The target is shikimate kinase from a Nitrospinota bacterium.

Target sequence: MKKFAGLDKIVLVGFKGSGKTRVGKLIAKKTGFEFLDIDSLIEDAHAEKSGKRASVRTIYKKLGGDYFKKLEGKALVRAARTKGTVVSLGGGSPLNERFDKRKFRNAAFVFLDVPPDDLFGRIRRKGFPPFFDKKAPRRTFDELYKKRTPVYRRTADFRAGNSDKTPARTCREILGLLQNRKSGKVLGV

Starting nanobody, numbered sequentially along the chain: QVQLQESGGGLEQAGDSLRLSCAASGLTSSSYAAGWFRQAPGKEREFVAYIFRSGLRTYYTNSVKGRFTISRDNAKNTVYLQMNSLKPEDTAVYYCARESGEGSFKSSSGYDYWGQGTQVTVSS

Backbone model:
């Protein structure tokens, strides 16, 4: 069983578009951890229940937000039990009623932070999530940003910016923070 | 273009073990769900095993539960089928398949990409 800096898990939190997947895969490569995307666990939970595969986008659009949140809750419980993983949480994962940071034993939570204008642009290019108001996507984003940013900050042990730098640089900064974590939160600085 | 190639088939005696490999090329992602199917002479291709996209969960047809194990190595883009306690009724051509994204994972129609197959023969 692999460990990095005494950790079983490195958990990335933040908005869609913050770079959690790309940075998370780089961290996994550098640490020898396996990369685990919560969306894959949601899709697996759906496939196990229904016998049919569907994307998280399809699940949300066709089966609704309440069903999605139930699957996400199951996925979060499964993710918490893994060891030797870099876990990329969904944007709404820290708000899910089944989310319990204490169950993620021997884990470090990192908030991957991107300024709101840059983040909105990234989300637009990737395609707005199904719950965005198609007629007012910036308004939807601003409300989410205001609601969720305090949650991400409270959930995370560390903060790393991911704007105007390469994913490789962001990865190196995160690994440095984690290797020095015994001094408490390294001021996200 | 995605290409799948099975290997590791052969002639075995009942009770023996055998490991099949399915190497993939042309993939844009190292994480994917995959299935194994088999086809005995004169019979339709049937589902054997499936590994979910996360790699944390697997599913097996009843006749192979406890004997067969599907696994994958993302670094090598390879899926394995470990076959223990082989029986003559396991004799078949074994095919690996990569899912098409949506659809039933137990049906051959739910898969876009198929290997050429590898023969497994189990004598009594």
């Amino acid at each position: 069983m692999k460990k990095f800096a005494g950790l079983d898990k490195i958990v990335l939190v933040g908005f869609k578009g913050s770079g959690k997947t790309r940075v998370g895969k780089l961290i996994a490569k550098k640490t020898g951890f396996e990369f685990l995307d919560i969306d894959s666990l949601i899709e697996d939970a759906h496939a196990e229940k229904s016998g049919k595969r569907a994307s998280v986008r399809t699940i949300y659009k066709k089966l609704g937000g309440d069903y999605f949140k139930k699957l996400e809750g199951k996925a979060l419980v499964r993710a918490a039990r893994t060891k030797g993983t870099v876990v990329s949480l969904g944007g709404g994962s820290p708000l899910n009623e089944r989310f319990d940071k204490r169950k993620f034993r021997n884990a470090a939570f990192v908030f991957l932070d991107v300024p709101p204008d840059d983040l909105f642009g990234r989300i637009r290019r990737k395609g707005f999530p199904p719950f965005f108001d198609k007629k007012a996507p910036r308004r939807t984003f601003d409300e989410l940003y205001k609601k969720r940013t305090p949650v991400y900050r409270r959930t995370a042990d560390f903060r790393a910016g991911n704007s105007d730098k390469t994913p490789a640089r962001t990865c190196r900064e995160i690994l440095g923070l984690l290797q020095n974590r015994k001094s408490g939160k390294v001021l996200g600085v | 273009q995605v290409q799948l190639q099975e290997s590791g088939g052969g002639l075995e005696q009942a009770g023996d073990s055998l490991r099949l490999s399915c190497a993939a090329s042309g993939l844009t992602s190292s994480s994917y769900a995959a299935g194994w199917f088999r086809q005995a002479p004169g019979k339709e291709r049937e589902f054997v095993a499936y590994i979910f996209r996360s790699g944390l969960r697997t599913y097996y047809t009843n006749s192979v539960k406890g004997r067969f194990t599907i696994s994958r190595d993302n670094a090598k883009n390879t899926v394995y089928l470990q076959m223990n306690s082989l029986k003559p009724e396991d004799t078949a051509v074994y095919y690996c398949a990569r899912e098409s994204g949506e659809g039933s994972f137990k049906s051959s129609s739910g898969y876009d990409y198929w290997g050429q197959g590898t023969q497994v023969t189990v004598s009594s």

All structures and binding effects described here are computed predictions, not measurements.

The first candidate makes the CDR2 substitution Y50->H, and computed binding goes down. The binder's Y50 only grazes target R53, and the smaller histidine holds no steady contact with the target. Elsewhere, binder L56 and R57 find new contacts, but R57 stops resting against target R78, and binder E102 loses its packing with target R53 and A54. The tyrosine may help position the surrounding loops. The starting design remains the reference, the best design so far.

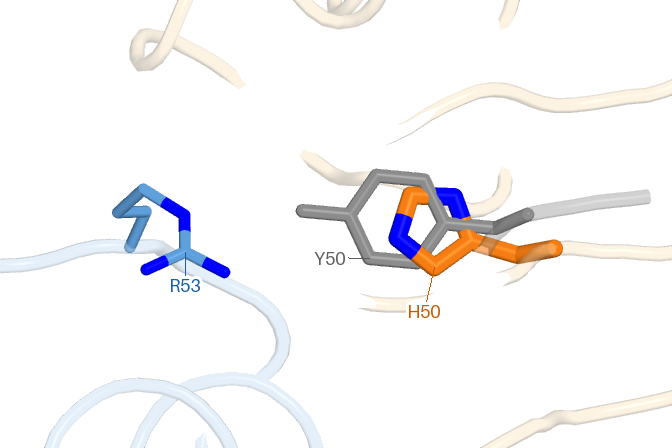
Y50->H near target R53, with the old side chain in gray, the new one in orange and target residues in blue. Only one of the repeated predictions is pictured each time, with dashes for its possible hydrogen bonds; only those that persist from model to model count as bonds in the text.

Pairing S31->N in CDR1 with S104->K in CDR3 leaves computed binding about the same. Binder S31 has no steady partner, and the asparagine just reaches target F35 and S40. Binder S104 brushes target G51, K52 and R53, while the lysine brushes only G51 and K52. Binder Y50 gains a hydrogen bond to target R53, and binder R53 settles against target S40, without a net benefit. Both substituted positions appear peripheral, and neither substitution is kept.

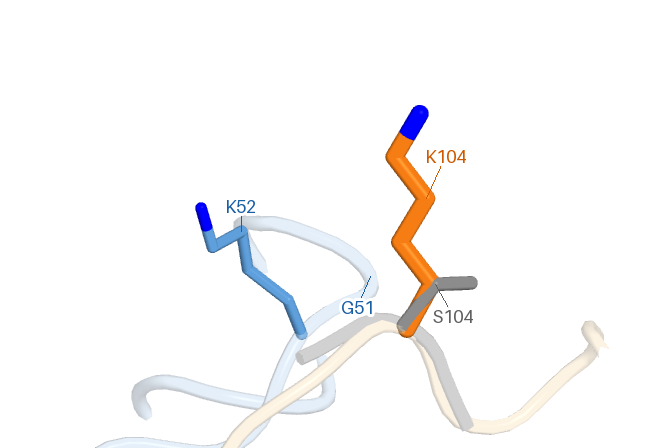
S104->K beside target G51 and K52.

Next come F52->H in CDR2 and Y111->F in CDR3, which together are predicted to diminish binding sharply, with no reliable placement of the nanobody. In the reference, binder F52 lies against D44, A47 and E48 on a target helix, whereas binder Y111 has only a glancing contact with target R53. A smaller, more polar ring may cover that helix poorly, but the effect cannot be separated from the loss of the tyrosine hydroxyl.

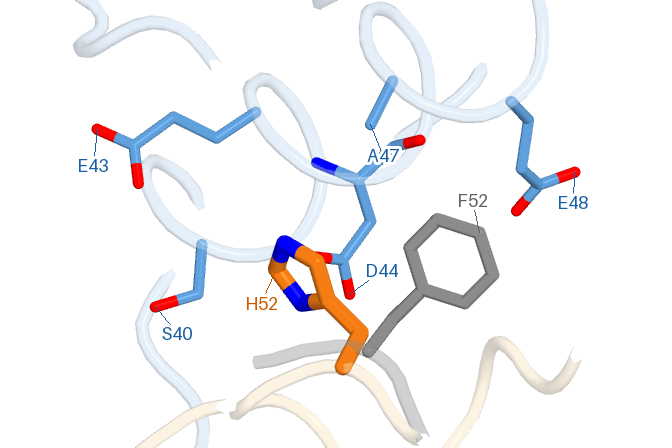
F52->H laid onto the reference pose, with target S40, E43, D44, A47 and E48.

With R53->G in the binder's CDR2, computed binding goes down steeply and the pose becomes uncertain. The binder's arginine forms a salt bridge with target E43, and its backbone hydrogen-bonds to target D44. Glycine removes the positive charge and makes the backbone more flexible. It also ends an awkward approach to the target's own R53, but any relief from that repulsion seems small beside what is lost.

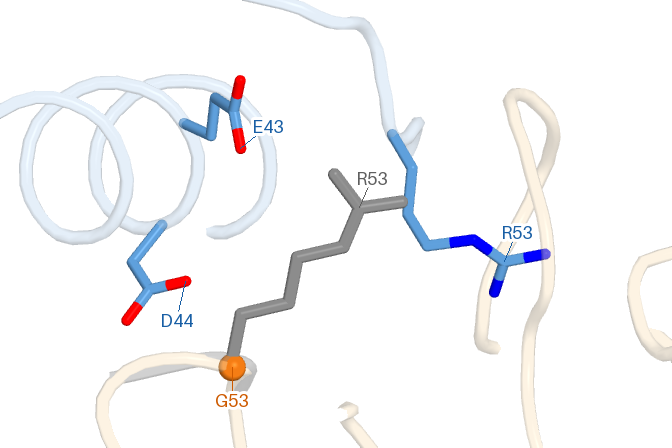
Binder R53->G with target E43, D44 and R53.

The substitution Y50->P is computed to be strongly unfavorable. Like histidine, proline gives up the light touch on target R53. Binder L56 also loses target T82, and binder F105 loses its backbone hydrogen bond with target G51. Effects in both CDR2 and CDR3 again suggest a supporting role for the tyrosine, with proline perhaps also distorting the local backbone.

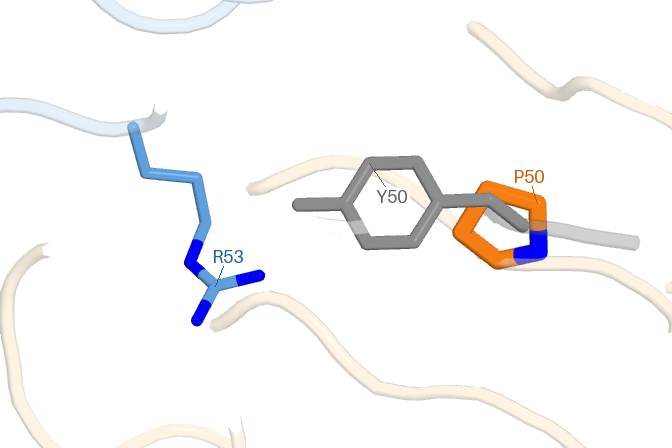
Y50->P near target R53.

Placing proline further along CDR2, with G55->P, is predicted to diminish binding greatly, and the complex can no longer be modelled with confidence. Binder G55 makes only slight contact with target D44, but it sits between S54 and L56, which both engage the target. Glycine can adopt backbone angles that proline cannot, so the likely problem is the shape of the turn that presents those neighbors.

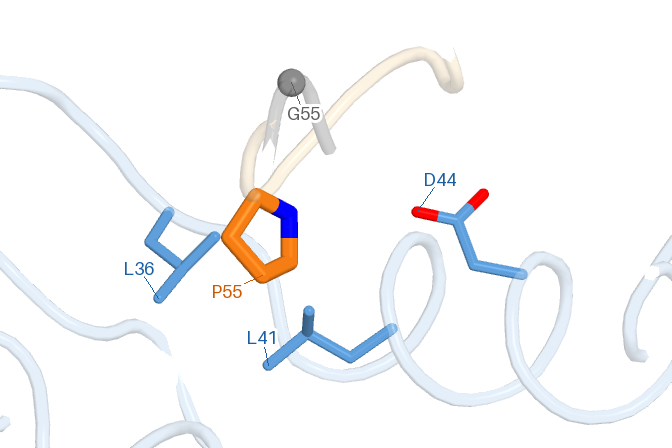
G55->P laid onto the reference pose, with target L36, L41 and D44.

In CDR3, E102->W makes computed binding go down. The binder's glutamate rests against target R53 and A54 and hydrogen-bonds to the backbone of target S55 and to T58. Tryptophan lies along target R53, A54 and S55 but makes none of those hydrogen bonds, and the backbone bond between binder F105 and target G51 disappears too. Extra surface seems a poor substitute for a carboxylate at this polar site.

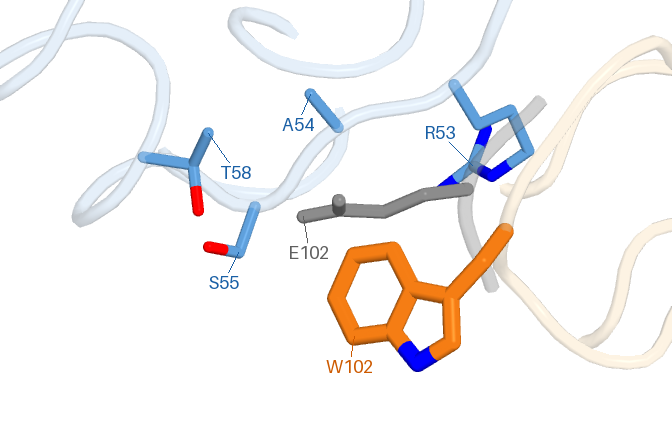
E102->W with target R53, A54, S55 and T58.

Also in CDR3, E99->Q is predicted to boost binding. Binder E99 lies against target R53 and forms a salt bridge with it, while the neutral glutamine, of nearly the same shape, keeps only the packing. Around it, the backbone of binder S100 gains a hydrogen bond to target R53, binder E102 gains one to target S55, and binder R53 meets target S40. A salt bridge carries a cost in shedding water, and giving up this one may let the loop settle more favorably. This candidate becomes the reference, and Q99 is carried forward.

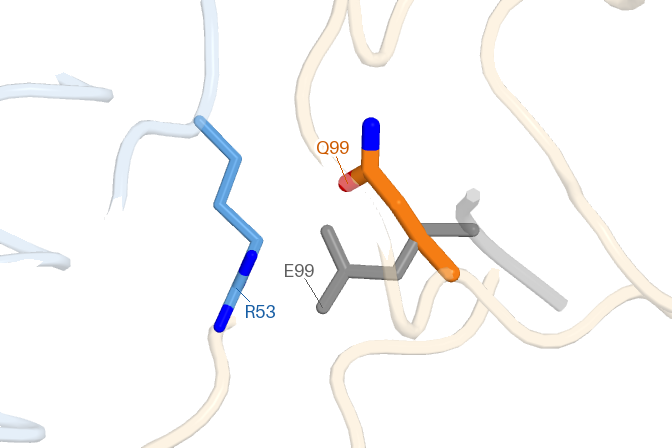
E99->Q against target R53.

Computed binding goes down markedly with G101->Y, in the same loop. In the new reference, the backbone of binder G101 hydrogen-bonds to target R53. The tyrosine merely skims that arginine, and the neighboring backbone bond from binder S100 is lost as well. A bulky side chain probably keeps this stretch of CDR3 from fitting closely around the arginine.

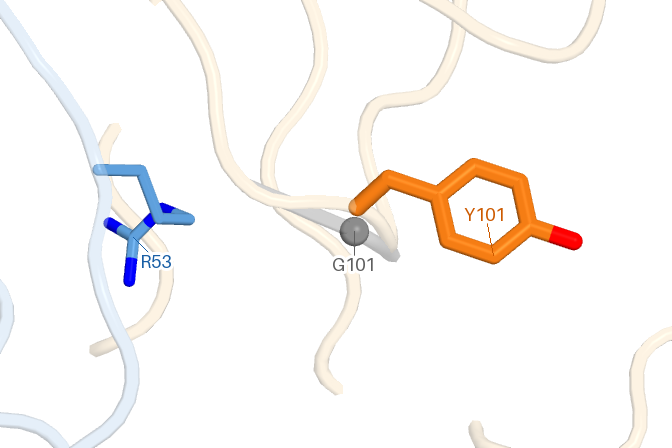
G101->Y beside target R53.

Back in CDR2, F52->P is computed to be highly unfavorable and yields no trustworthy pose. It removes the binder's aromatic ring from target D44, A47 and E48, where it can cover the alanine and the nonpolar stems of the acidic side chains. The result agrees with the earlier candidate containing histidine here, although proline could do harm through its rigid backbone as well as its small size.

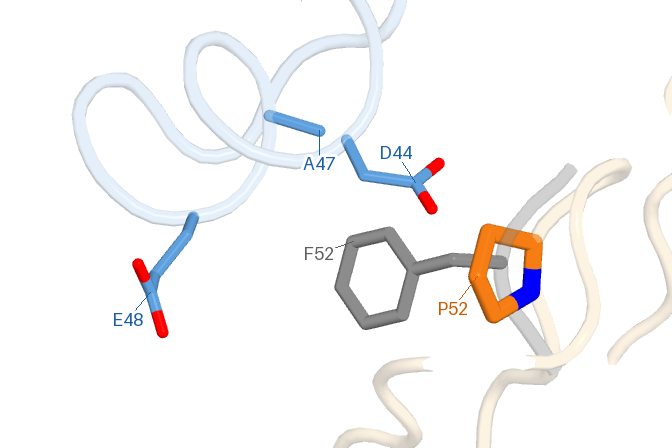
F52->P with target D44, A47 and E48.

The adjacent CDR2 substitutions R53->K and S54->T together make computed binding go up. Binder K53 keeps the arginine's salt bridge to target E43, its backbone bond to D44 and its contact with S40. It also rests against target R53 without the close approach of like charges seen before. Binder T54 preserves the serine's side-chain and backbone hydrogen bonds to target D44 and its contacts with S40 and L41, and with an added methyl group it reaches target L36.

Elsewhere, binder Y50 gains a hydrogen bond to target R53, while the backbones of binder S100 and G101 lose theirs and binder R57 no longer lies against target E48. Reduced repulsion and better nonpolar contact are both plausible explanations, but neither substitution is tested alone. Both are carried forward with Q99 in the new reference.

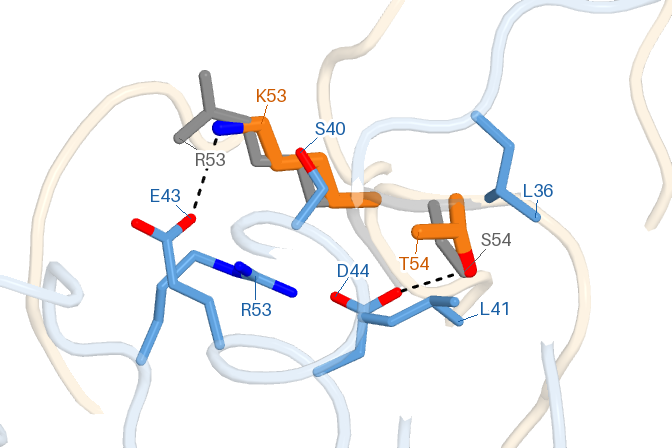
Binder R53->K and S54->T with target L36, S40, L41, E43, D44 and R53.

Combining Q99->Y and F105->S in CDR3 is predicted to diminish binding severely, leaving the binding mode in doubt. In the reference, binder Q99 leans on target R53, while binder F105 covers target A47 and G51 and shares a backbone hydrogen bond with G51. The pair adds bulk at one site and strips a nonpolar ring from the other, so either could be responsible.

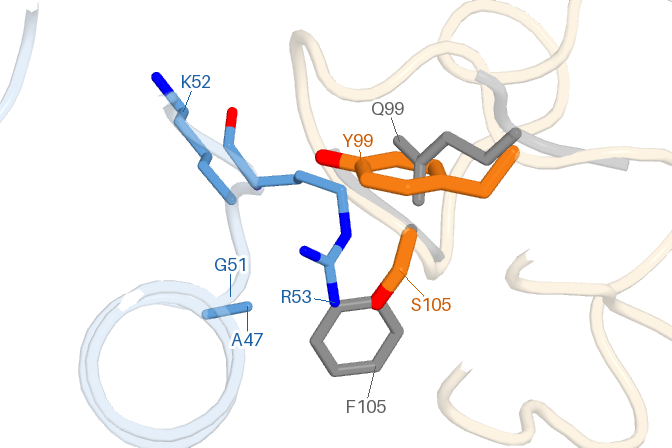
Q99->Y and F105->S laid onto the reference pose, with target A47, G51, K52 and R53.

On its own, Q99->Y also sends computed binding far down, again without a dependable pose. The tyrosine is thus enough to produce a large loss, and the separate effect of F105->S remains unknown. Glutamate and glutamine both fit against target R53, which suggests that this space accepts a slender, flexible side chain but not a broad ring.

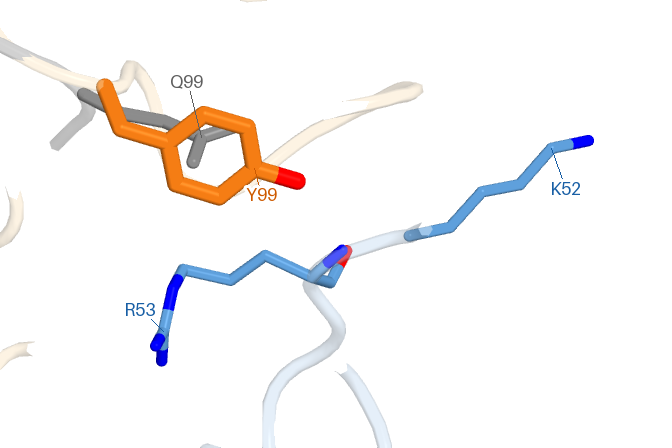
Q99->Y laid onto the reference pose, with target K52 and R53.

The CDR3 pair E102->K and S104->N is computed to be unfavorable. Binder K102 loses the glutamate's hydrogen bonds to target S55 and T58 and its contact with A54, retaining only a faint touch on the like-charged target R53. Binder N104 brushes target G51 and K52, just as the serine does. The contacts point to position 102 as the likelier cause, though the pair does not isolate it.

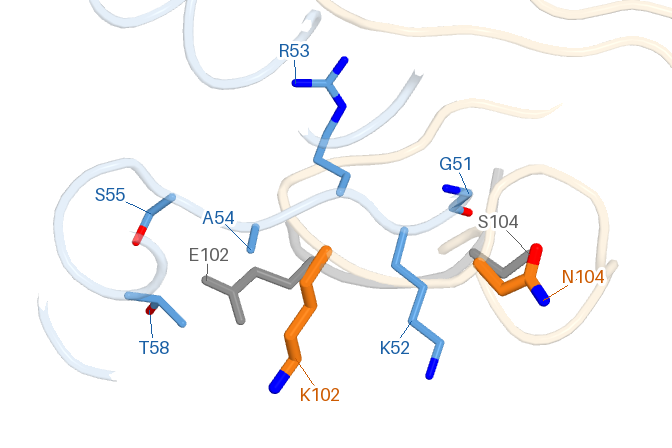
E102->K and S104->N with target G51, K52, R53, A54, S55 and T58.

When E102->N accompanies S104->N, computed binding goes down sharply. Binder N102 still lies against target R53, but it misses A54 and makes no hydrogen bond to S55 or T58, while binder N104 stays at the margin near target G51 and K52. Tryptophan, lysine and asparagine all forfeit the glutamate's hydrogen bonds, so both its reach and its charge may matter. The contacts do not explain why asparagine fares worse than lysine.

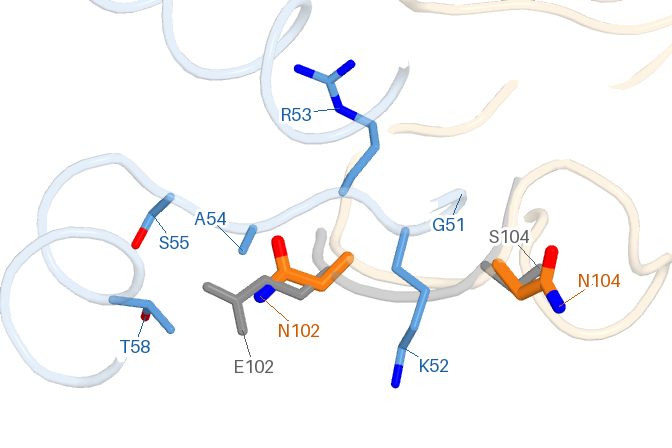
E102->N and S104->N with target G51, K52, R53, A54, S55 and T58.

Together, Y50->F in CDR2 and F105->L in CDR3 are predicted to diminish binding greatly, and no credible pose emerges. Phenylalanine lacks the hydroxyl with which binder Y50 hydrogen-bonds to target R53 in the reference. Leucine remains nonpolar but lacks the flat face that binder F105 lays over target A47 and G51. Both changes look conservative, yet at least one, or their combination, is poorly tolerated. The reference is unchanged.

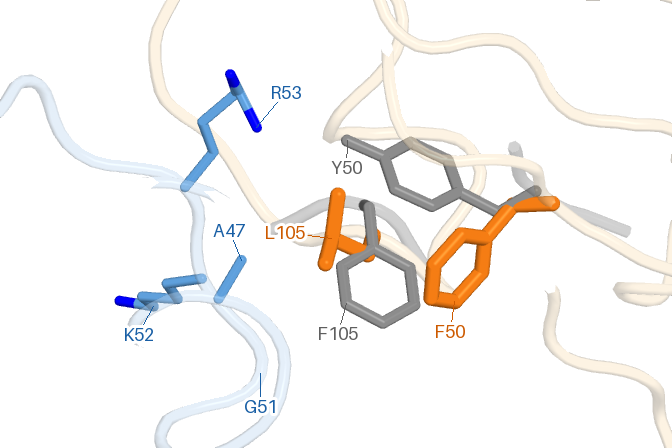
Y50->F and F105->L with target A47, G51, K52 and R53.

The best design overall carries R53->K, S54->T and E99->Q. Its computed binding is far above that of the starting nanobody, and its interface is predicted with confidence.

Final sequence: QVQLQESGGGLEQAGDSLRLSCAASGLTSSSYAAGWFRQAPGKEREFVAYIFKTGLRTYYTNSVKGRFTISRDNAKNTVYLQMNSLKPEDTAVYYCARQSGEGSFKSSSGYDYWGQGTQVTVSS

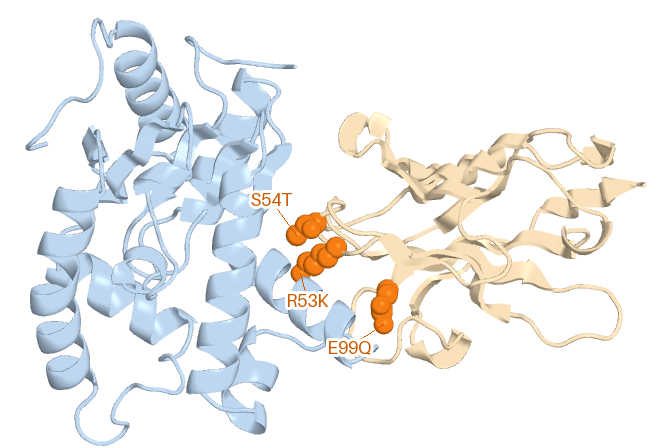
The whole final complex, with the target in pale blue, the binder in pale orange and the side chains that differ from the start as orange spheres.

The predictions favor a binder whose CDR2 fits the target's acidic helix. That means an aromatic ring at binder position 52 over target D44, A47 and E48, and a positive side chain at 53 for target E43. Lysine there is favored together with threonine at 54, which hydrogen-bonds to target D44 and reaches L36 and L41. In the final model, binder L56 adds nonpolar contact with target L41 and T82, R57 pairs with target E48, and framework N74 hydrogen-bonds to target E34, although none of these binder positions is varied.

Around the target loop bearing R53, the predictions favor tyrosine at binder position 50, a slender, neutral glutamine at 99, and glutamate at 102 to hydrogen-bond with target S55 and T58. Binder G103 and F105 supply backbone bonds to this loop, and the F105 ring is worth keeping, though it is only replaced alongside other substitutions. Positions 31 and 104 appear more permissive. The changes to avoid, by these predictions, are proline at 50, 52 or 55, glycine at 53, bulky rings at 99 or 101, and loss of the carboxylate at 102.